# Substitutions in a nanobody against an ABM domain protein

The target is an ABM domain-containing protein from Listeriaceae. Its site spans helices, neighbouring strands and loops, and mixes charged and hydrophobic residues.

Target sequence: MKIAFGLITKFKAHPGNRKALVNILLEAATGLDKYNACIQYVVSVNEDDPDTVIVTEVWTDSGHHKASLDNEEVKAVIERAKPLIASIEKSVSMDVVGGKGL

Starting nanobody: QVQLQESGGGLVQAGGSLRLSCAASGRTSSVISLGWFRKAPGKEREFVAAIGLKSGNKYYADSVKGRFAFSRDNAKNTVYLQMNSLKPEDTAVYYCVAIDDYYDSDGHLQLDHYWGQGTQVTVSS

Backbone model:
Amino acid sequence: MKIAFGLITKFKAHPGNRKALVNILLEAATGLDKYNACIQYVVSVNEDDPDTVIVTEVWTDSGHHKASLDNEEVKAVIERAKPLIASIEKSVSMDVVGGKGL
Amino acid sequence: QVQLQESGGGLVQAGGSLRLSCAASGRTSSVISLGWFRKAPGKEREFVAAIGLKSGNKYYADSVKGRFAFSRDNAKNTVYLQMNSLKPEDTAVYYCVAIDDYYDSDGHLQLDHYWGQGTQVTVSS
């Protein structure tokens, strides 16, 4: 029973560039405040993995997520982030079946 | 599959200027961004500047804003980094980088990075 679309992306920043990447991704999150279809956009780090940034997203459906990628402000933030990303180490699309805060 | 050739490095006194060039060749049609990183001895590579090739938007590290300027030859995938008001702390090997992207079969973004061989910039006091 799917109630939403989920996405987890694990980015590895170039060494020394994680803070800059986090700041750019948080700017993206602020820009998503106007999208009712974006339920969650959470940026996390882990001290044990010093170059890693994890983004957890929940959207009403994958179509609204895909549509947001055509927004010019979203595109500009993503374009600014891409040079700082050394690799995408894990990316998982998920059927959200429920949970607190949804 | 993308080859990058940097040029324009050298020795300059503090306060001086240099212009770096980076020419991209090979399978460049998928390249979305060109940029510059620098590596000083004992430090990690540091982001310097980038340009989005479709948008034309330019991005700079805070440490170089107002002193470095990106420009592009519209006829080809060649970019320039004008470096003004150079400081000894700008001393590094400067690497051109090309970024391309694609979405895999699961719809996830993947990135490839292509690096040049680097060009030495030395700023004497």
């Amino acid at each position: 029973m799917k109630i939403a679309f989920g996405l987890i992306t694990k980015f590895k920043a170039h060494p020394g560039n994680r803070k800059a990447l986090v700041n750019i991704l948080l700017e993206a999150a602020t820009g998503l405040d106007k999208y009712n279809a974006c339920i969650q956009y959470v940026v996390s780090v882990n001290e044990d993995d010093p170059d890693t940034v994890i983004v957890t997203e929940v959207w009403t459906d994958s179509g609204h997520h895909k549509a947001s990628l055509d927004n010019e402000e979203v595109k500009a933030v993503i374009e600014r982030a891409k040079p700082l990303i050394a690799s995408i180490e894990k990316s998982v699309s998920m059927d959200v079946v429920g949970g607190k805060g949804l | 599959q993308v080859q990058l050739q940097e040029s324009g490095g050298g020795l300059v006194q503090a306060g001086g200027s240099l212009r770096l060039s980076c020419a991209a060749s090979g399978r460049t049609s998928s390249v979305i961004s060109l940029g510059w990183f620098r590596k000083a001895p004992g430090k990690e590579r540091e982001f310097v500047a980038a340009i989005g090739l479709k948008s034309g938007n330019k991005y700079y590290a805070d440490s170089v804003k107002g002193r470095f300027a990106f420009s592009r030859d519209n006829a080809k995938n060649t970019v320039y980094l004008q470096m003004n008001s150079l400081k000894p702390e700008d001393t590094a090997v400067y690497y051109c980088v090309a970024i391309d992207d694609y979405y895999d079969s699961d719809g996830h973004l993947q990135l490839d990075h292509y690096w040049g061989q680097g060009t030495q910039v030395t700023v004497s006091s």

Numbering is sequential along each chain, not an antibody scheme, and all substitutions are in the binder. Every structure and outcome here comes from computation, not measurement.

## Tyr103→Phe + Ser105→Asp + His113→Lys

After these CDR3 substitutions, the binder shows a predicted gain in affinity over the start. Tyr103 only grazes target Leu69, whereas Phe packs against Leu69 and Ile78. Asp105 adds a backbone hydrogen bond to target Lys66. Lys113 keeps histidine's bonds to target His14 and the Ile85 backbone, and also reaches the backbone of Lys82 and Pro83. All three carry forward, though this design cannot apportion credit.

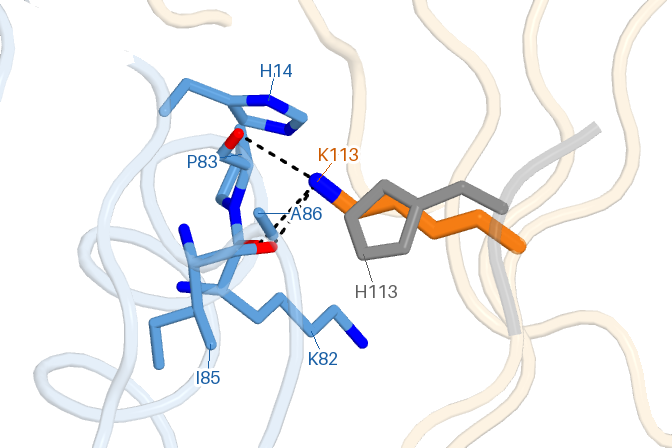
His113→Lys, old side chain gray and new orange, with target His14, Lys82, Pro83 and Ile85 in blue. Only one of the repeated predictions is pictured each time, with dashes for its possible hydrogen bonds; the discussion ignores those that don't recur across predictions.

## Gly52→Tyr + Asp101→Leu + Leu111→Phe

With these substitutions, the predicted hold on the target loosens greatly, and no reliable pose emerges. In the running best, Asp101 forms a salt bridge with target Lys82, which Leu111 also touches. Leucine cannot keep that bridge, and the new rings may crowd the interface.

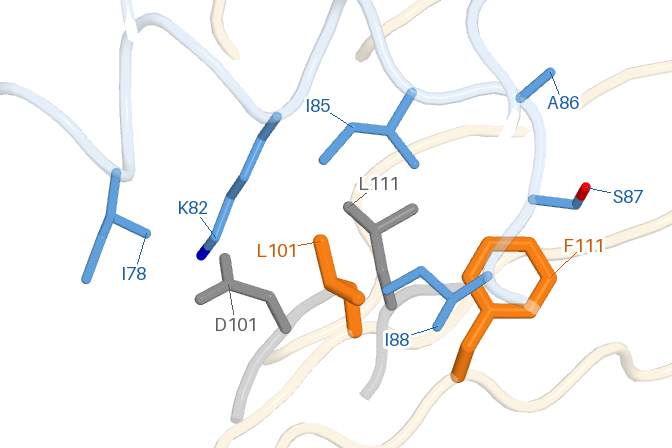
Leu111→Phe and Asp101→Leu near target Ile78, Lys82, Ile85 and Ile88.

## Gly52→Asn + Asp105→Asn + Leu111→Val

This combination decreases the binder's predicted affinity. Asn52 gains a hydrogen bond to target Glu79, but position 105 loses its bond to target Lys66. The shorter Val111 still meets target Lys82 and Ile85, perhaps less snugly.

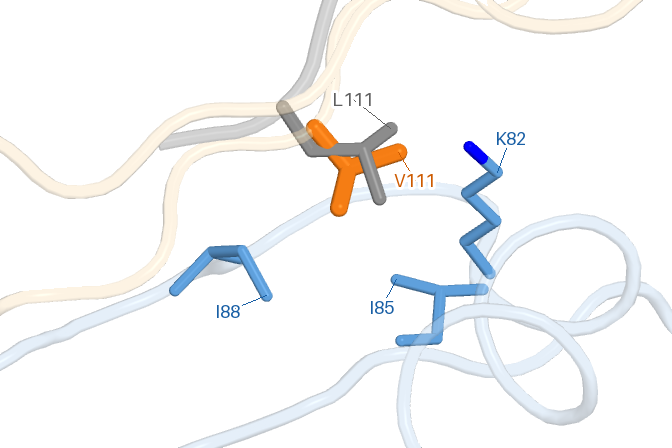
Leu111→Val with target Lys82, Ile85 and Ile88.

## Ser55→Asp + Leu111→Met

The prediction for this pair is affinity-reducing. Met111 extends its packing to target Ile88, but CDR2 positions 55, 57 and 59 all lose hydrogen bonds to target Glu79. Replacing serine's hydroxyl with a carboxylate probably repels that glutamate.

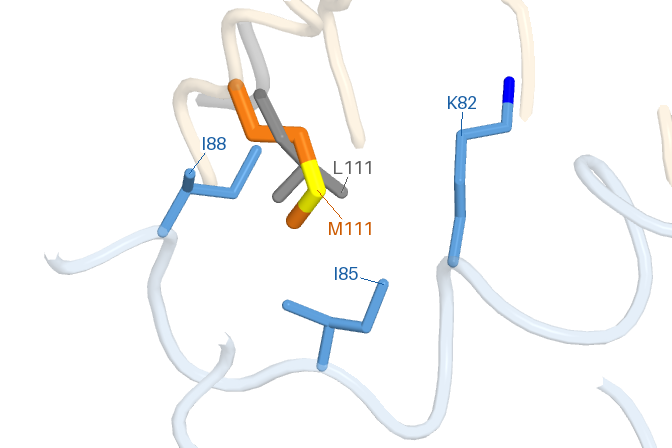
Leu111→Met with target Lys82, Ile85 and Ile88.

## Gly52→Glu

The modelled grip of this variant loosens sharply. Glycine, in CDR2, scarcely touches target Glu79, while glutamate puts a like charge beside it. Repulsion is the likely cause, and the damage spreads: binder Ser55 and Ser33 lose their bonds to target Glu79 and Lys82, respectively.

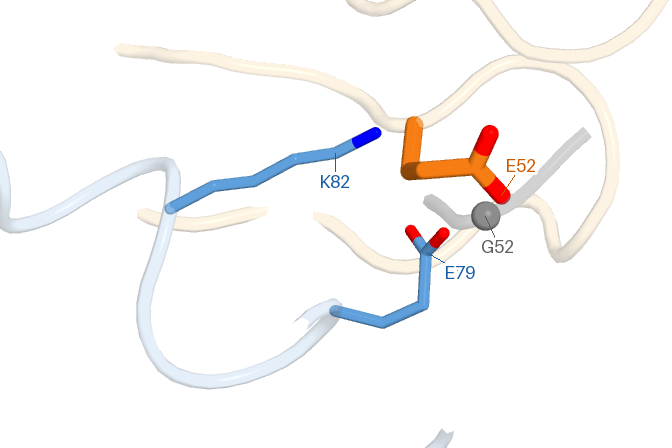
Gly52→Glu beside target Glu79 and Lys82.

## Ser55→Tyr + Tyr59→Trp + Leu111→Arg

These substitutions yield a binder predicted to be far looser, with no trustworthy pose. Ser55 and Tyr59 both hydrogen-bond to target Glu79, an arrangement larger rings may disrupt. Arg111 would also bring positive charge near target Lys82.

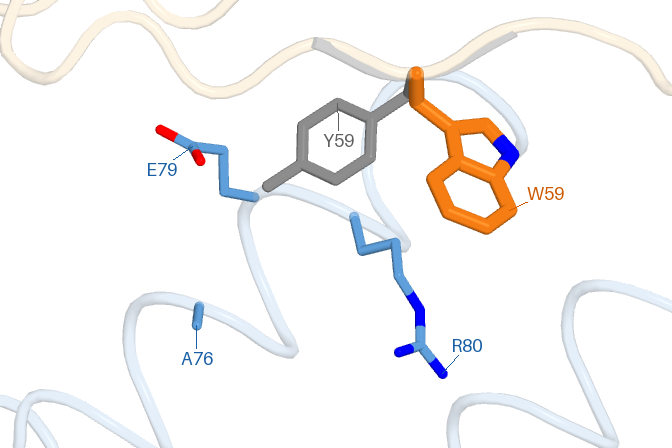
Tyr59→Trp laid onto the earlier pose, with target Ala76, Glu79 and Arg80.

## Phe103→Ser

After this substitution, predicted affinity falls relative to the running best. Serine seems too small to replace the ring's packing against target Leu69 and Ile78. Binder Asp101 also loses its salt bridge to target Lys82, suggesting that the ring helps position CDR3.

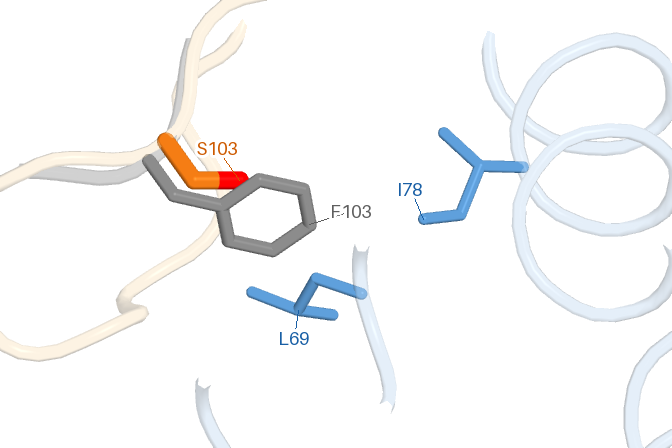
Phe103→Ser with target Leu69 and Ile78.

## Phe103→Tyr

With tyrosine restored, the computed hold loosens. The ring keeps target Leu69 but loses Ile78, and binder Ser33 loses its bond to target Lys82. This reversion isolates Phe103 as a contributor, probably because a hydroxyl suits this hydrophobic patch poorly.

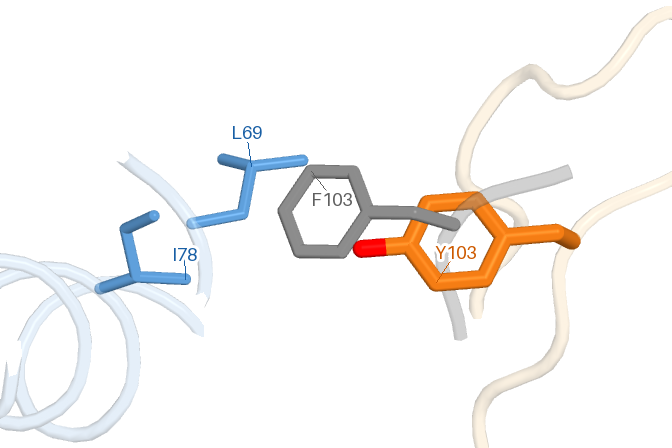
Phe103→Tyr with target Leu69 and Ile78.

## Ser33→Thr

Within CDR1, this change leaves predicted affinity about the same. Threonine keeps the hydrogen bond to target Lys82 and adds packing there, without evident benefit. Ser33 stays.

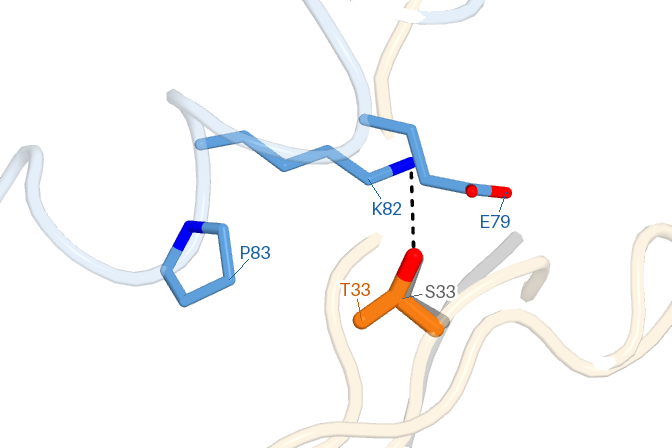
Ser33→Thr near target Glu79, Lys82 and Pro83.

## Gly52→Asn + Lys113→Trp

This pair is computed to be strongly affinity-reducing. Asn52 again bonds to target Glu79. Trp113 lies against target His14, Pro83 and Ile85, but of lysine's hydrogen bonds it keeps only that to the Ile85 backbone. Trading polar bonds for bulk may be costly, although Asn52 could share the blame.

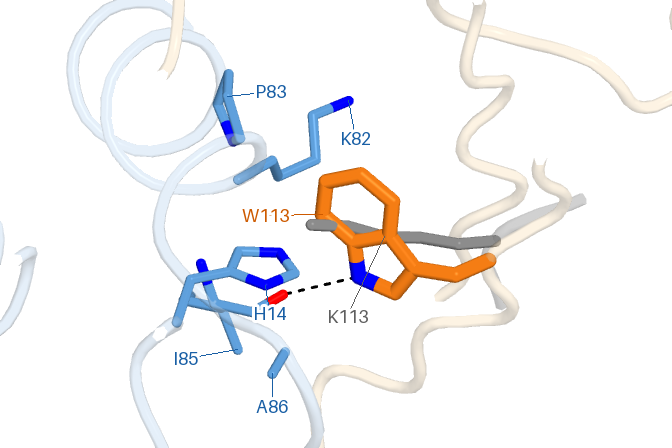
Lys113→Trp with target His14, Lys82, Pro83 and Ile85.

## Ser33→Tyr + Asp105→Pro + Gly107→Ile

The expected grip of this variant loosens greatly, and its placement is uncertain. Gly107 skims target Leu7, His65, Lys66 and Leu69, so isoleucine may not fit. Proline restricts a backbone that bonds to target Lys66, and Tyr33 may crowd target Lys82.

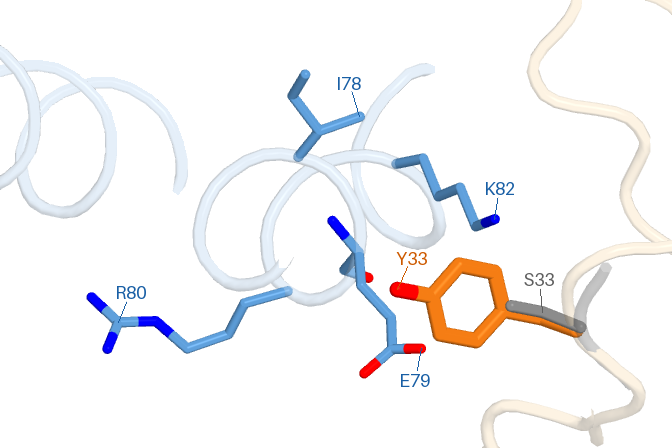
Ser33→Tyr laid onto the earlier pose, with target Ile78, Glu79, Arg80 and Lys82.

## Val31→Ser

This CDR1 substitution yields a binder predicted to be much tighter. Valine has no lasting target contact, whereas Ser31 makes a backbone hydrogen bond to target Lys82, as binder Ile99 now does too. Binder Asp101 gains packing against target Ile78, and Leu111 against target Ile88, while Lys113 gives up its bonds to the target's Lys82 and Pro83 backbone. The smaller, polar residue may let the loops settle around target Lys82. This becomes the running best.

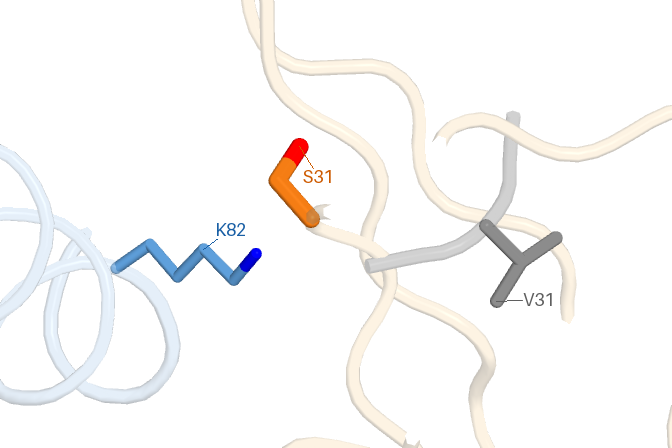
Val31→Ser with target Lys82, the old binder laid onto the new pose.

## Thr28→Ile + Tyr102→Trp

After these substitutions, the binder gains predicted affinity, and both carry forward. Neither position, in CDR1 and CDR3 respectively, steadily touches the target before or after. Binder Leu109 gains packing against target Phe11, but the contacts do not explain how the substitutions help.

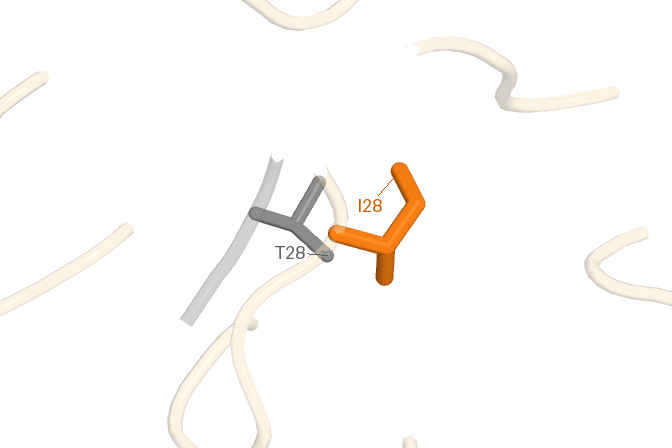
Thr28→Ile, with no target residue near enough to draw.

## Ser33→Asp + Asp105→Tyr

With this pair, the predicted hold loosens sharply. Ser33 now only brushes target Glu79 and Lys82, and aspartate forms a salt bridge with the lysine while sitting close to the glutamate. Tyr105 keeps the backbone bond to target Lys66, but binder Ile99 loses its bond to target Lys82. Repulsion and that loss may outweigh the new bridge.

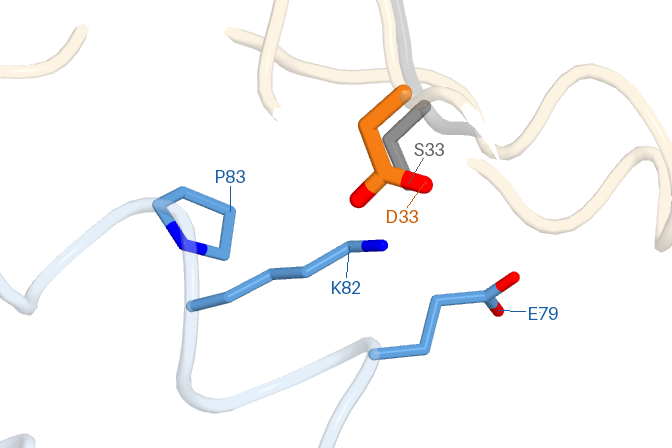
Ser33→Asp near target Glu79, Lys82 and Pro83.

## Asn57→Phe

Within CDR2, this change decreases computed affinity. Phenylalanine trades a hydrogen bond to target Glu79 for packing against Arg80, and binder Tyr59 also loses its bond to that glutamate. New contacts elsewhere apparently do not compensate.

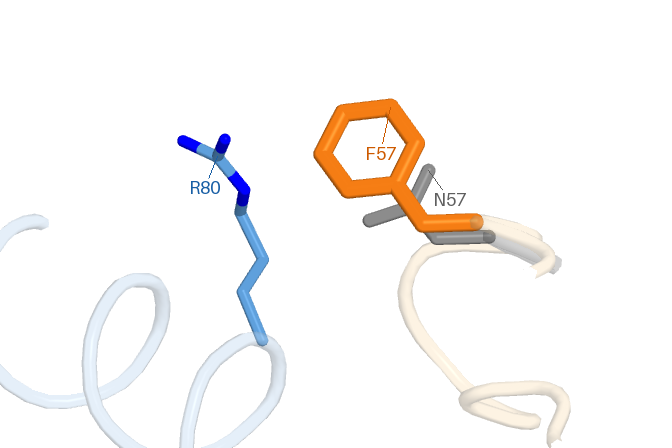
Asn57→Phe with target Arg80, the old binder laid onto the new pose.

## Ser33→Asp + Asp105→Ser + Lys113→His

This set is predicted to be affinity-reducing. Asp33 again meets both target Lys82 and Glu79, and Ser105 keeps the backbone bond to target Lys66. His113 bonds to the target's Ile85 backbone but not to His14. Either the like charges or the missing bond could account for the drop.

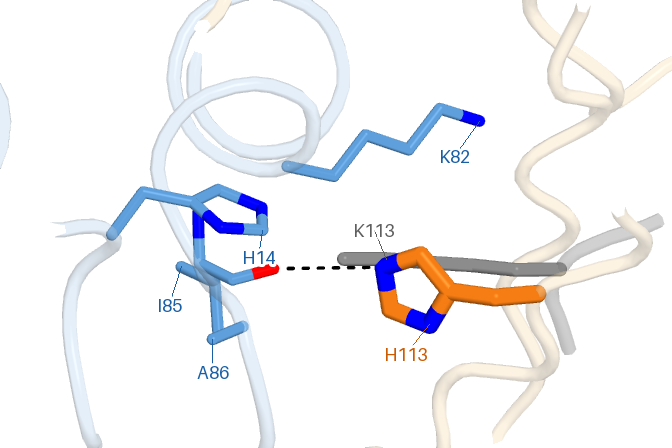
Lys113→His with target His14, Lys82, Ile85 and Ala86.

## Leu109→Thr

The modelled grip of this CDR3 variant loosens. Leucine spans target Phe11 and Ile88, whereas the shorter, more polar threonine reaches only Ile88 and presumably buries less hydrophobic surface.

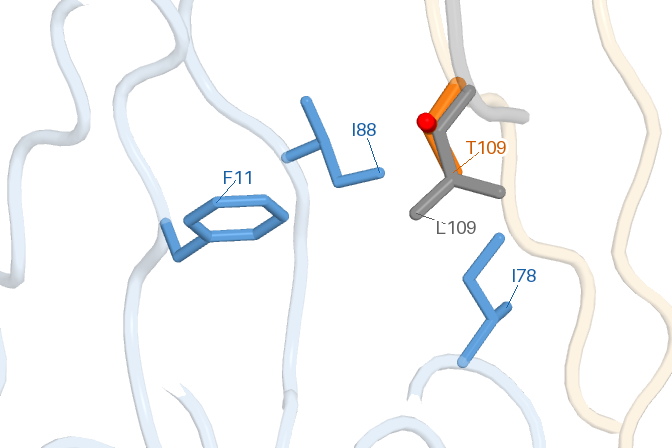
Leu109→Thr with target Phe11, Ile78 and Ile88.

## Leu111→Tyr

This substitution yields a binder expected to be far looser. Tyrosine still touches target Ile85 and Ile88 and adds a bond to the Ile85 backbone, but it loses leucine's packing against Lys82. Framework Phe47 also loses contact with target Leu84, hinting that the ring shifts the binder.

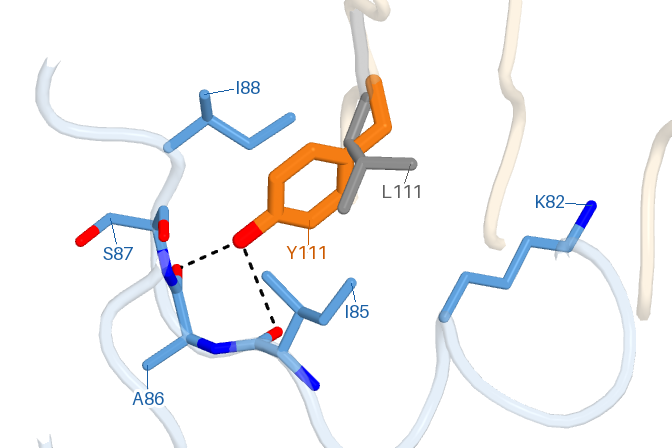
Leu111→Tyr with target Lys82, Ile85 and Ile88.

## The resulting design

The overall best carries Thr28→Ile + Val31→Ser + Tyr102→Trp + Tyr103→Phe + Ser105→Asp + His113→Lys. It is predicted to bind far better than the start, with a confidently modelled interface.

Final sequence: QVQLQESGGGLVQAGGSLRLSCAASGRISSSISLGWFRKAPGKEREFVAAIGLKSGNKYYADSVKGRFAFSRDNAKNTVYLQMNSLKPEDTAVYYCVAIDDWFDDDGHLQLDKYWGQGTQVTVSS

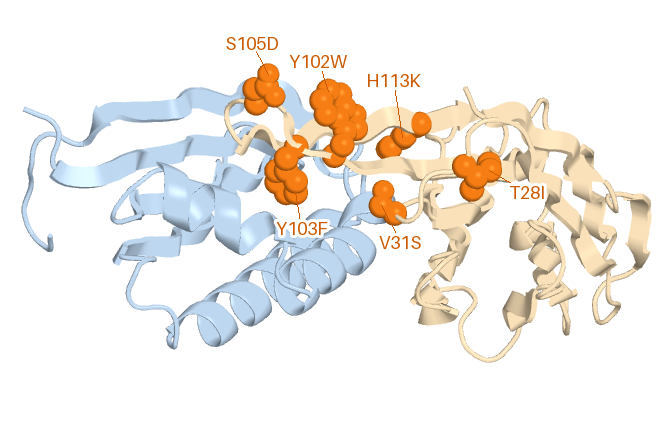
The final complex, target pale blue and binder pale orange, with substituted side chains as orange spheres.

## What this target wants

The predictions favor surrounding target Lys82 with backbone bonds from binder Ser31 and Ile99, a salt bridge from Asp101 and packing from Leu111. For target Glu79, they favor neutral hydrogen-bond donors: binder Ser55, Asn57 and Tyr59.

The hydrophobic patches suit nonpolar side chains of matching size: Phe103 against target Leu69 and Ile78, Leu109 against target Phe11 and Ile88, and framework Phe47 against target Pro83 and Leu84. Binder Lys113 supplies bonds to target His14 and the Ile85 backbone, though it is never tested alone.

The predictions argue against acidic residues near target Glu79, most clearly at binder position 52 and probably at 33 and 55. They also disfavor serine or tyrosine at 103, threonine at 109 and aromatic rings at 57 or 111. A new contact helps little if it displaces those already in place.